The target is an archaeal peroxiredoxin.

Target sequence: MNDKVLFVFMTGRENMAKLLANIGMAGKIKSVDPNITVEMIFLTPAVEVLNKKQVIFRPIIDTIKDAKKVGVKVVACEVAMKNVGLDKEDIEDGLVDEYAPIGGIYVLNKIKEGYEVLTI

Starting binder: SLTYMQKIKRRFRQFDREANAILRKTSAKMRANRGSRGAVHRGIDQQMQRDIAAASARFVAYVRGL

Predicted structure:
């Protein structure tokens, strides 16, 4: 059986507490059962929270780093980055494991691969 | 019958509902205390963090019991 989950984040700065809670839960799922494949992808407008140059996003970025430490894969949508004016230079080296050109196609492919999808 | 991942997904949605309710309650308390001292706001935030942690612990316990 394929135990795979993809967190799709579309909630942005309008609800930072929701982002913190759900990113943290992705990490907890991976910690409880390391055999589960856990990924998170950041779409518009959520992707803006990856900006290291905005101090208000530091707690989010630190929480993402904690999830990565337990094996959660982090993906950023390039179209979403363009939509919010986020450049790769604005993101910490190593924070994003993969840049997906079009997030919707990334999500569709993961559905075809048997991922359960959680939209936040 | 639901698969292991489907059970986790369903239980996660319950966690999300619980978290949203905690956030709404916290927002209402902050609004009611808009003019209050910073210590009051820190206390409201700390209670929110405890409530979220408790909701997270319930979710984790569920998954461990599968």
């Amino acid at each position: 059986m394929n135990d795979k989950v993809l967190f799709v984040f579309m909630t942005g700065r309008e609800n930072m507490a929701k982002l913190l809670a759900n990113i943290g839960m992705a990490g907890k799922i991976k910690s409880v059962d390391p055999n589960i494949t856990v990924e998170m992808i950041f779409l518009t407008p959520a992707v803006e929270v990856l900006n290291k140059k905005q101090v208000i996003f530091r707690p989010i970025i630190d929480t993402i780093k904690d999830a990565k430490k337990v094996g959660v894969k982090v993906v950023a949508c390039e179209v979403a980055m363009k939509n919010v004016g986020l450049d790769k230079e604005d993101i910490e080296d190593g924070l994003v494991d993969e840049y997906a050109p079009i997030g919707g196609i990334y999500v569709l492919n993961k559905i075809k691969e048997g991922y359960e999808v959680l939209t936040i | 019958s639901l698969t292991y991942m489907q059970k986790i997904k369903r239980r996660f949605r319950q966690f999300d509902r619980e978290a949203n309710a905690i956030l709404r309650k916290t927002s209402a308390k902050m609004r009611a205390n808009r003019g209050s001292r910073g210590a009051v706001h820190r206390g409201i935030d700390q209670q929110m963090q405890r409530d979220i942690a408790a909701a997270s612990a319930r979710f984790v316990a569920y998954v461990r019991g599968l």

All structures and binding effects here are predicted by computation rather than measured.

## Mutant 1: Leu23→Glu

The binder's Leu23, on helix 1, rests against target Lys18. The takeaway for Leu23→Glu is that predicted binding holds about steady, so the starting design remains the running best. The glutamate lies against target Asn15 and Ala17 instead, apparently an even trade.

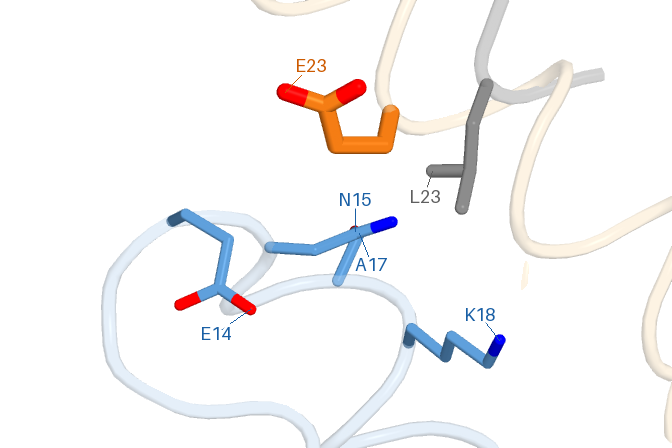
Leu23→Glu near target Asn15, Ala17 and Lys18, with the old side chain gray, the new one orange and target residues blue. Here and below, any dashes link polar atoms that lie close in one sampled model; the text goes by what most predictions agree on, which may be fewer bonds.

## Mutant 2: Phe12→Leu

Phe12, on binder helix 1, sits among target Phe7, Met25 and Leu118. Leucine seems to enhance predicted affinity greatly and is carried forward. It keeps those partners and adds target Ile29, while binder Arg13 reaches target Leu118 and binder Asp16 hydrogen-bonds to target Asn22. The smaller side chain may let the helix settle better onto this hydrophobic patch.

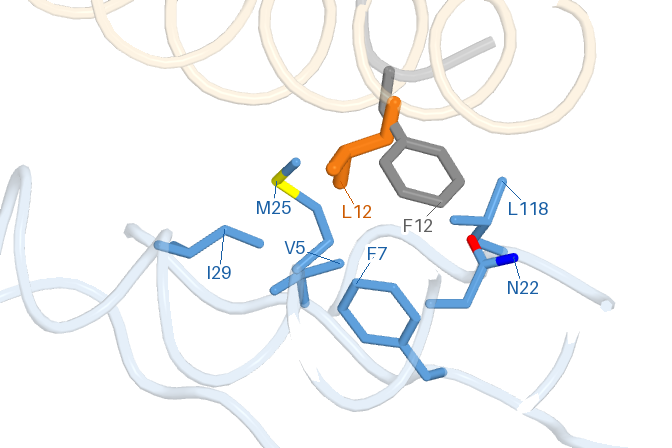
Phe12→Leu among target Phe7, Met25, Ile29 and Leu118.

## Mutant 3: Met5→Arg and Arg13→Met

On binder helix 1, Met5 touches target Asp3, Val5 and Ile36, and Arg13 touches target Leu118. The predicted outcome is a large loss of affinity. No reliable complex emerges; charge near Val5 and Ile36 may be costly, but either substitution could be responsible.

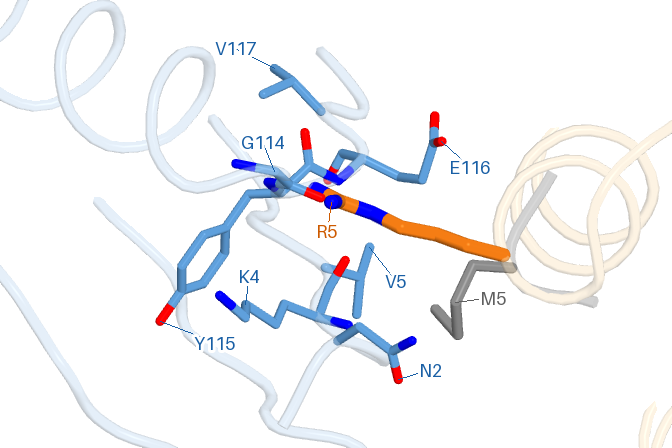
Met5→Arg laid onto the earlier design's pose, near target Lys4, Val5 and Glu116.

## Mutant 4: Tyr4→Lys and Phe59→Leu

Binder Tyr4, on helix 1, lies against target Asp3 and Ile36 and hydrogen-bonds to Asp33; binder Phe59, on helix 2, covers target Met25 and Ile29. This mutant is predicted to bind more weakly than the running best. Lysine offers only a salt bridge to Asp33, and leucine reaches only Met25, so lost packing at either site could explain it.

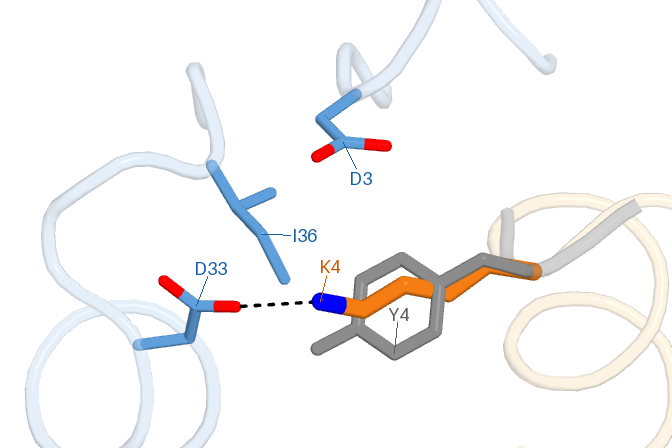
Tyr4→Lys beside target Asp3, Asp33 and Ile36.

## Mutant 5: Phe15→Tyr

Phe15, on binder helix 1, leans on target Ala21 and Met25. Introducing tyrosine sharply lowers computed affinity. The ring keeps Met25 but leaves Ala21, and binder Arg13 loses target Leu118. The hydroxyl probably fits poorly against this largely nonpolar surface.

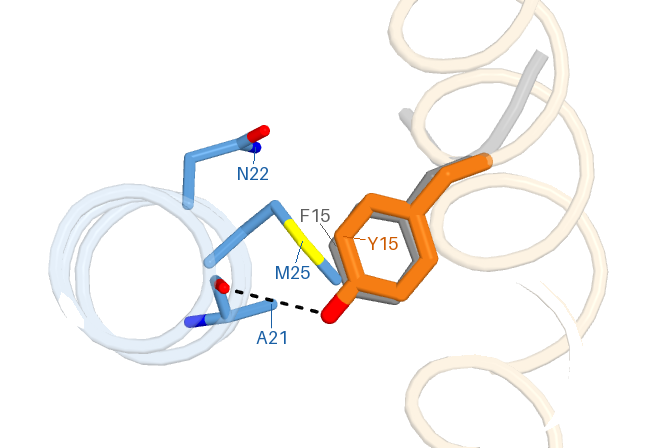
Phe15→Tyr beside target Ala21, Asn22 and Met25.

## Mutant 6: Leu12→Pro and Phe59→Trp

Binder Leu12 contacts target Phe7, Met25, Ile29 and Leu118, sharing Met25 and Ile29 with binder Phe59. The pair's predicted effect on binding is strongly negative, and the binder cannot be placed with confidence. Proline likely disrupts helix 1, though tryptophan's bulk may contribute.

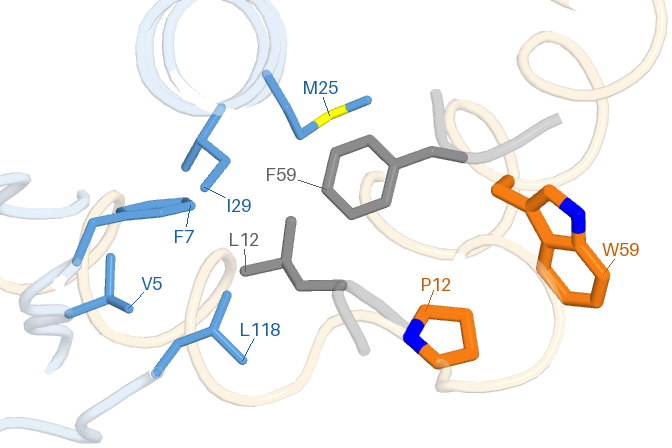
Leu12→Pro and Phe59→Trp laid onto the earlier design's pose, near target Phe7, Met25, Ile29 and Leu118.

## Mutant 7: Tyr4→Met

This substitution removes the binder ring that meets target Asp3 and Ile36, along with the hydroxyl available to Asp33. The upshot is that modelled binding deteriorates badly. No dependable arrangement emerges, suggesting that a flexible hydrophobic chain cannot stand in for tyrosine.

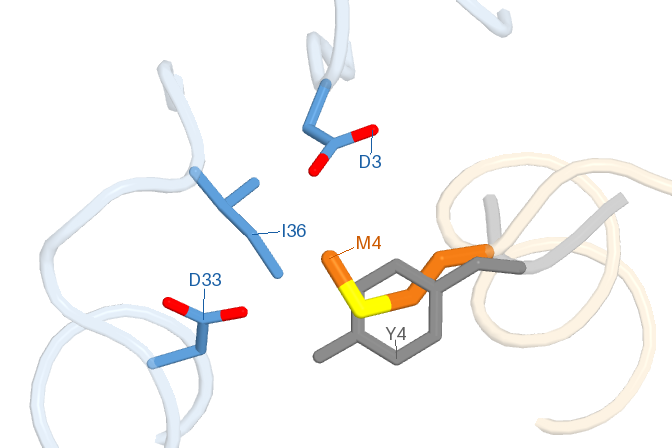
Tyr4→Met laid onto the earlier design's pose, near target Asp3, Asp33 and Ile36.

## Mutant 8: Ala19→Val

Ala19, on binder helix 1, only grazes target Ala21. Valine appears to enhance predicted affinity substantially and joins Leu12 in the running best. It sits against Ala21, and binder Asn20 gains a hydrogen bond to target Lys18. The extra methyl groups probably fill a gap between the helices.

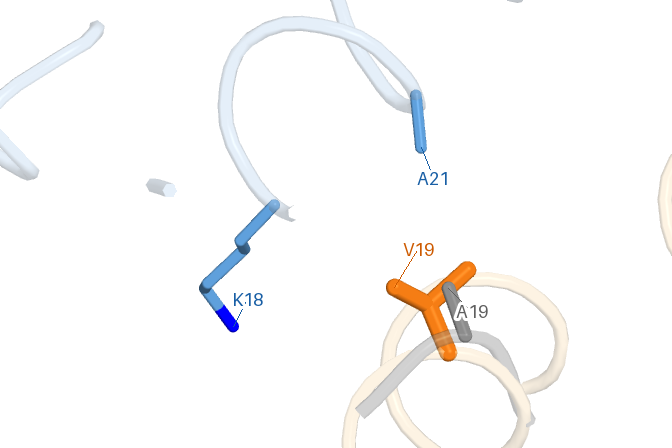
Ala19→Val beside target Lys18 and Ala21.

## Mutant 9: Tyr4→Lys and Phe15→Tyr

Binder Tyr4 engages target Asp3, Asp33 and Ile36, while binder Phe15 covers target Ala21 and Met25. The prediction is a large loss of affinity. Lysine again makes only the Asp33 salt bridge. Tyr15 hydrogen-bonds to the Ala21 backbone, but binder Leu12 loses target Met25. The new polar interactions apparently cannot repay the lost packing.

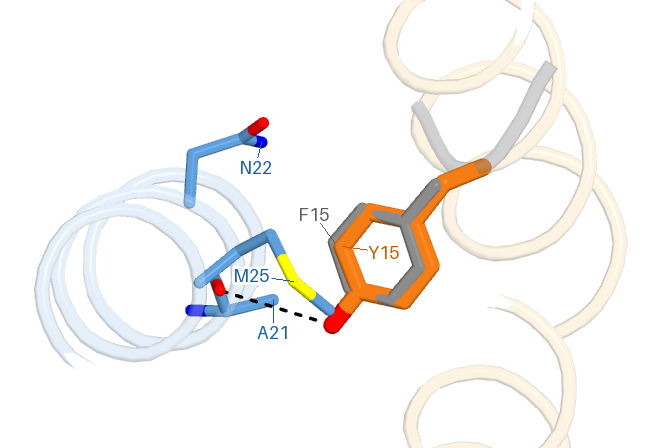
Phe15→Tyr near target Ala21, Asn22 and Met25.

## Mutant 10: Tyr4→His and Val63→Leu

Binder Tyr4 spans target Asp3, Asp33 and Ile36; Val63, on binder helix 2, touches target Val32. This mutant is expected to be a weaker binder than the running best. Histidine touches and hydrogen-bonds to Asp3 alone, while leucine adds target Ile29. Losing Asp33 and Ile36 may outweigh that gain, although the substitutions are not tested separately.

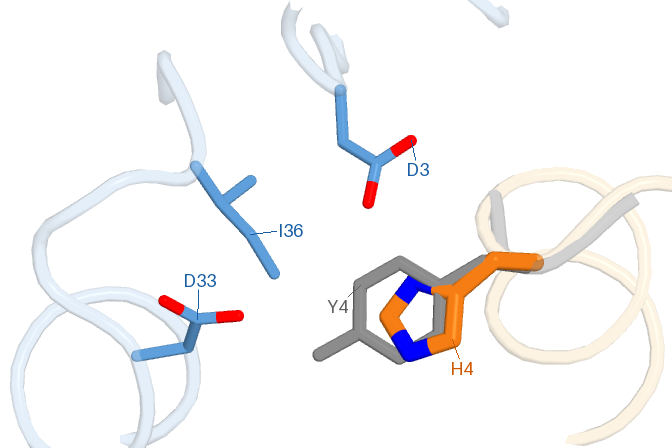
Tyr4→His beside target Asp3, Asp33 and Ile36.

## Mutant 11: Tyr4→Ile

Here binder Tyr4, the partner of target Asp3, Asp33 and Ile36, changes alone. Introducing isoleucine lowers predicted affinity steeply. It makes no lasting target contact, presumably because it is too short and its side chain cannot hydrogen-bond.

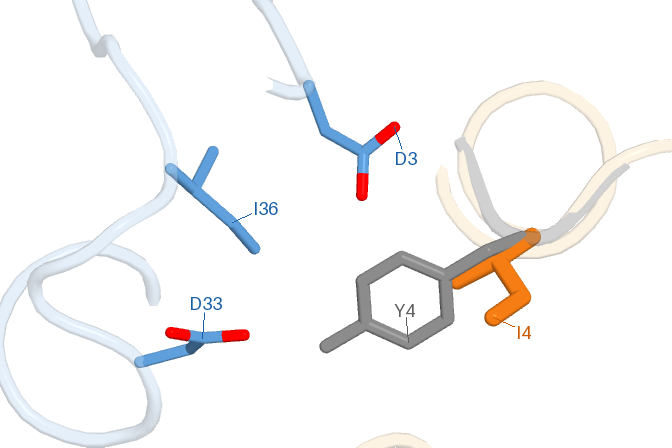
Tyr4→Ile near target Asp3, Asp33 and Ile36.

## Mutant 12: Ala28→Arg

Ala28, on binder helix 1, has no consistent target partner. The computed effect of arginine on binding is roughly neutral, and alanine stays. Arginine finds no partner either, as expected for a position outside the interface.

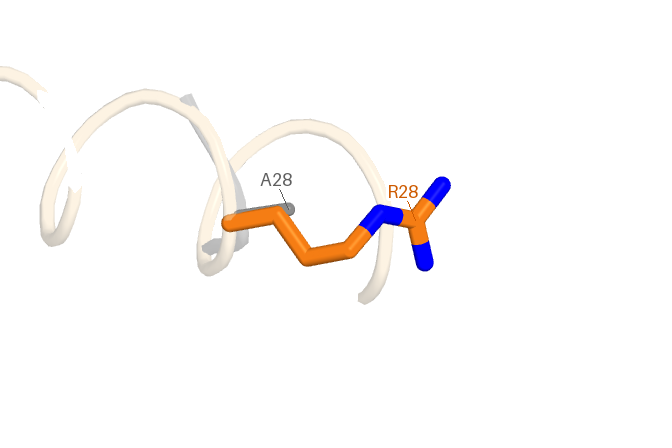
Ala28→Arg, with no target residue close enough to draw.

## Mutant 13: Met5→Phe and Phe15→Tyr

Binder Met5 nestles among target Asp3, Val5 and Ile36, and binder Phe15 meets target Ala21 and Met25. The takeaway is that predicted binding deteriorates severely. Phe5 trades Val5 for target Glu116, and binder Tyr4 loses its packing, perhaps through crowding. Tyr15 swaps packing against Ala21 for a backbone hydrogen bond; since this substitution already hurts alone, Phe5's share is uncertain.

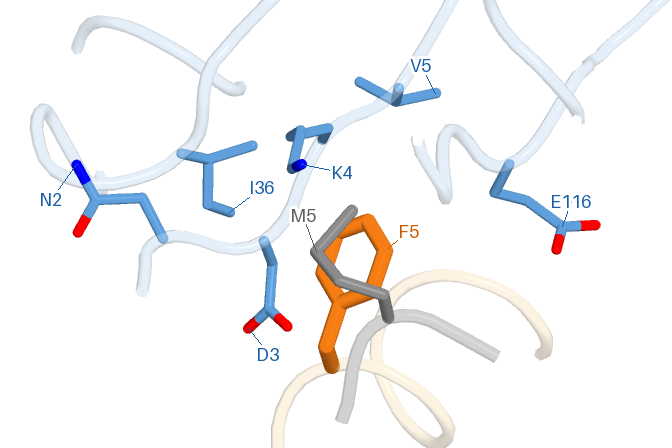
Met5→Phe among target Asp3, Val5, Ile36 and Glu116.

## Mutant 14: Met5→Arg

Binder Met5, against target Asp3, Val5 and Ile36, now changes by itself. Arginine seems to diminish modelled affinity drastically, leaving no convincing bound structure. The likely cost is placing a long, charged side chain against the nonpolar Val5 and Ile36.

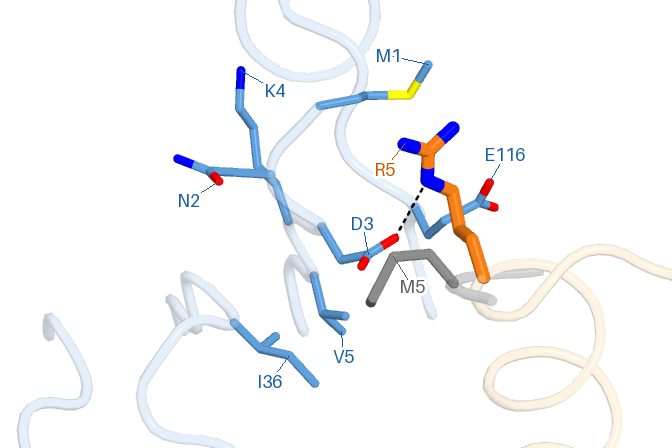
Met5→Arg near target Asp3, Val5, Ile36 and Glu116.

## Mutant 15: Gln6→Phe

Gln6, on binder helix 1, just brushes target Glu116. The predicted outcome for phenylalanine is a loss of affinity. The ring finds no stable partner, and binder Lys9 loses its hydrogen bond to the target's Val117 backbone. These contacts do not clearly explain the result.

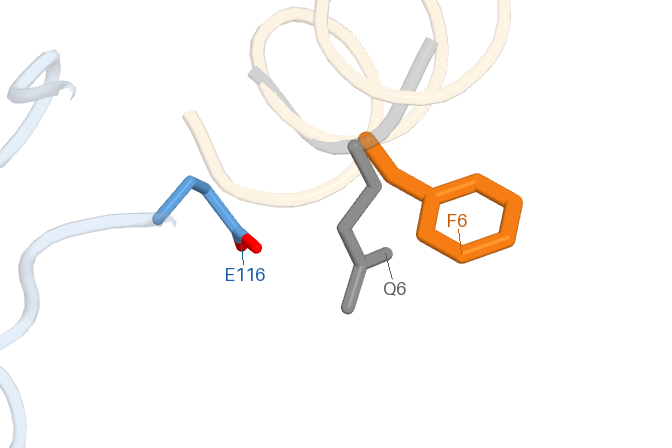
Gln6→Phe near target Glu116.

## Mutant 16: Lys9→Glu

Lys9, on binder helix 1, lies along target Glu116, forms a salt bridge with it and hydrogen-bonds to the Val117 backbone. The glutamate mutant is predicted to bind far more weakly than the running best. Its placement is unresolved, but repulsion from Glu116 is a plausible cause.

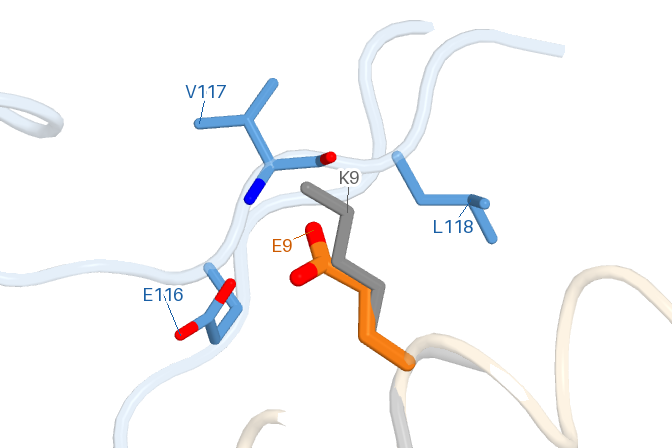
Lys9→Glu laid onto the earlier design's pose, near target Glu116, Val117 and Leu118.

## Mutant 17: Lys9→Ala and Phe59→Ala

Binder Lys9 engages target Glu116 and Val117, and binder Phe59 covers target Met25 and Ile29. Introducing both alanines raises predicted affinity, and both are kept. Ala9 still touches Glu116 and Ala59 still touches Met25, though binder Leu12 loses target Phe7. Binder Arg13 takes over the hydrogen bond to the Val117 backbone, and binder Ser56 gains one to target Lys28. Smaller side chains may let the helices reseat, but neither substitution can be credited alone.

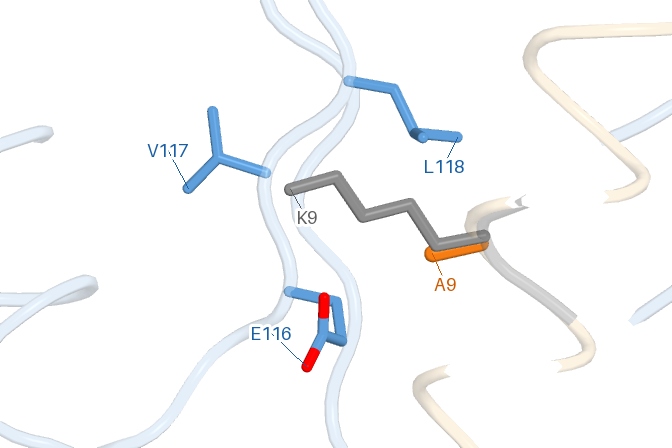
Lys9→Ala beside target Glu116, Val117 and Leu118.

## What the target wants

The best design overall carries Lys9→Ala, Phe12→Leu, Ala19→Val and Phe59→Ala, and is predicted to bind far better than the start, with a confidently modelled interface.

Final binder: SLTYMQKIARRLRQFDREVNAILRKTSAKMRANRGSRGAVHRGIDQQMQRDIAAASARAVAYVRGL

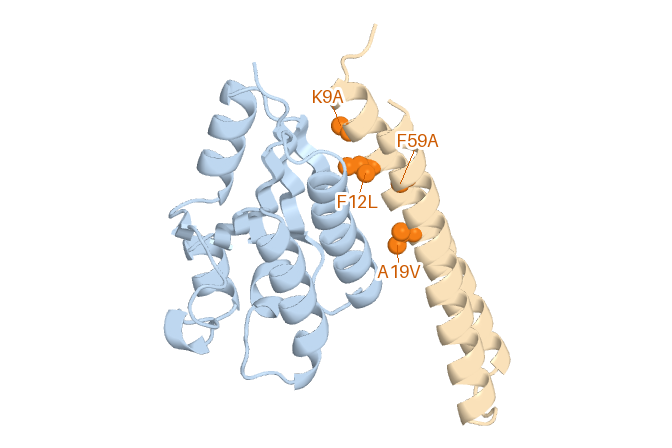
The final complex, target pale blue and binder pale orange, with side chains that differ from the start as orange spheres.

The predictions favor a closely fitted, mostly hydrophobic face on binder helix 1. Tyr4 supplies a ring and a hydrogen bond near target Ile36 and Asp33, and Met5 a flexible nonpolar chain against target Val5. Further along the binder, Leu12 suits the target's Met25, Ile29 and Leu118 patch, while Phe15 and Val19 cover the surface around target Ala21. Binder Arg13, Asp16, Asn20 and Ser56 add polar contacts, and helix 2 rests along target Met25, Lys28, Ile29 and Val32. Alanines at binder positions 9 and 59 are favored together, so the salt bridge to target Glu116 appears dispensable.

In the binder, the predictions argue against replacing Tyr4, and against arginine at position 5, phenylalanine at 6, glutamate at 9, tyrosine at 15 and probably proline at 12.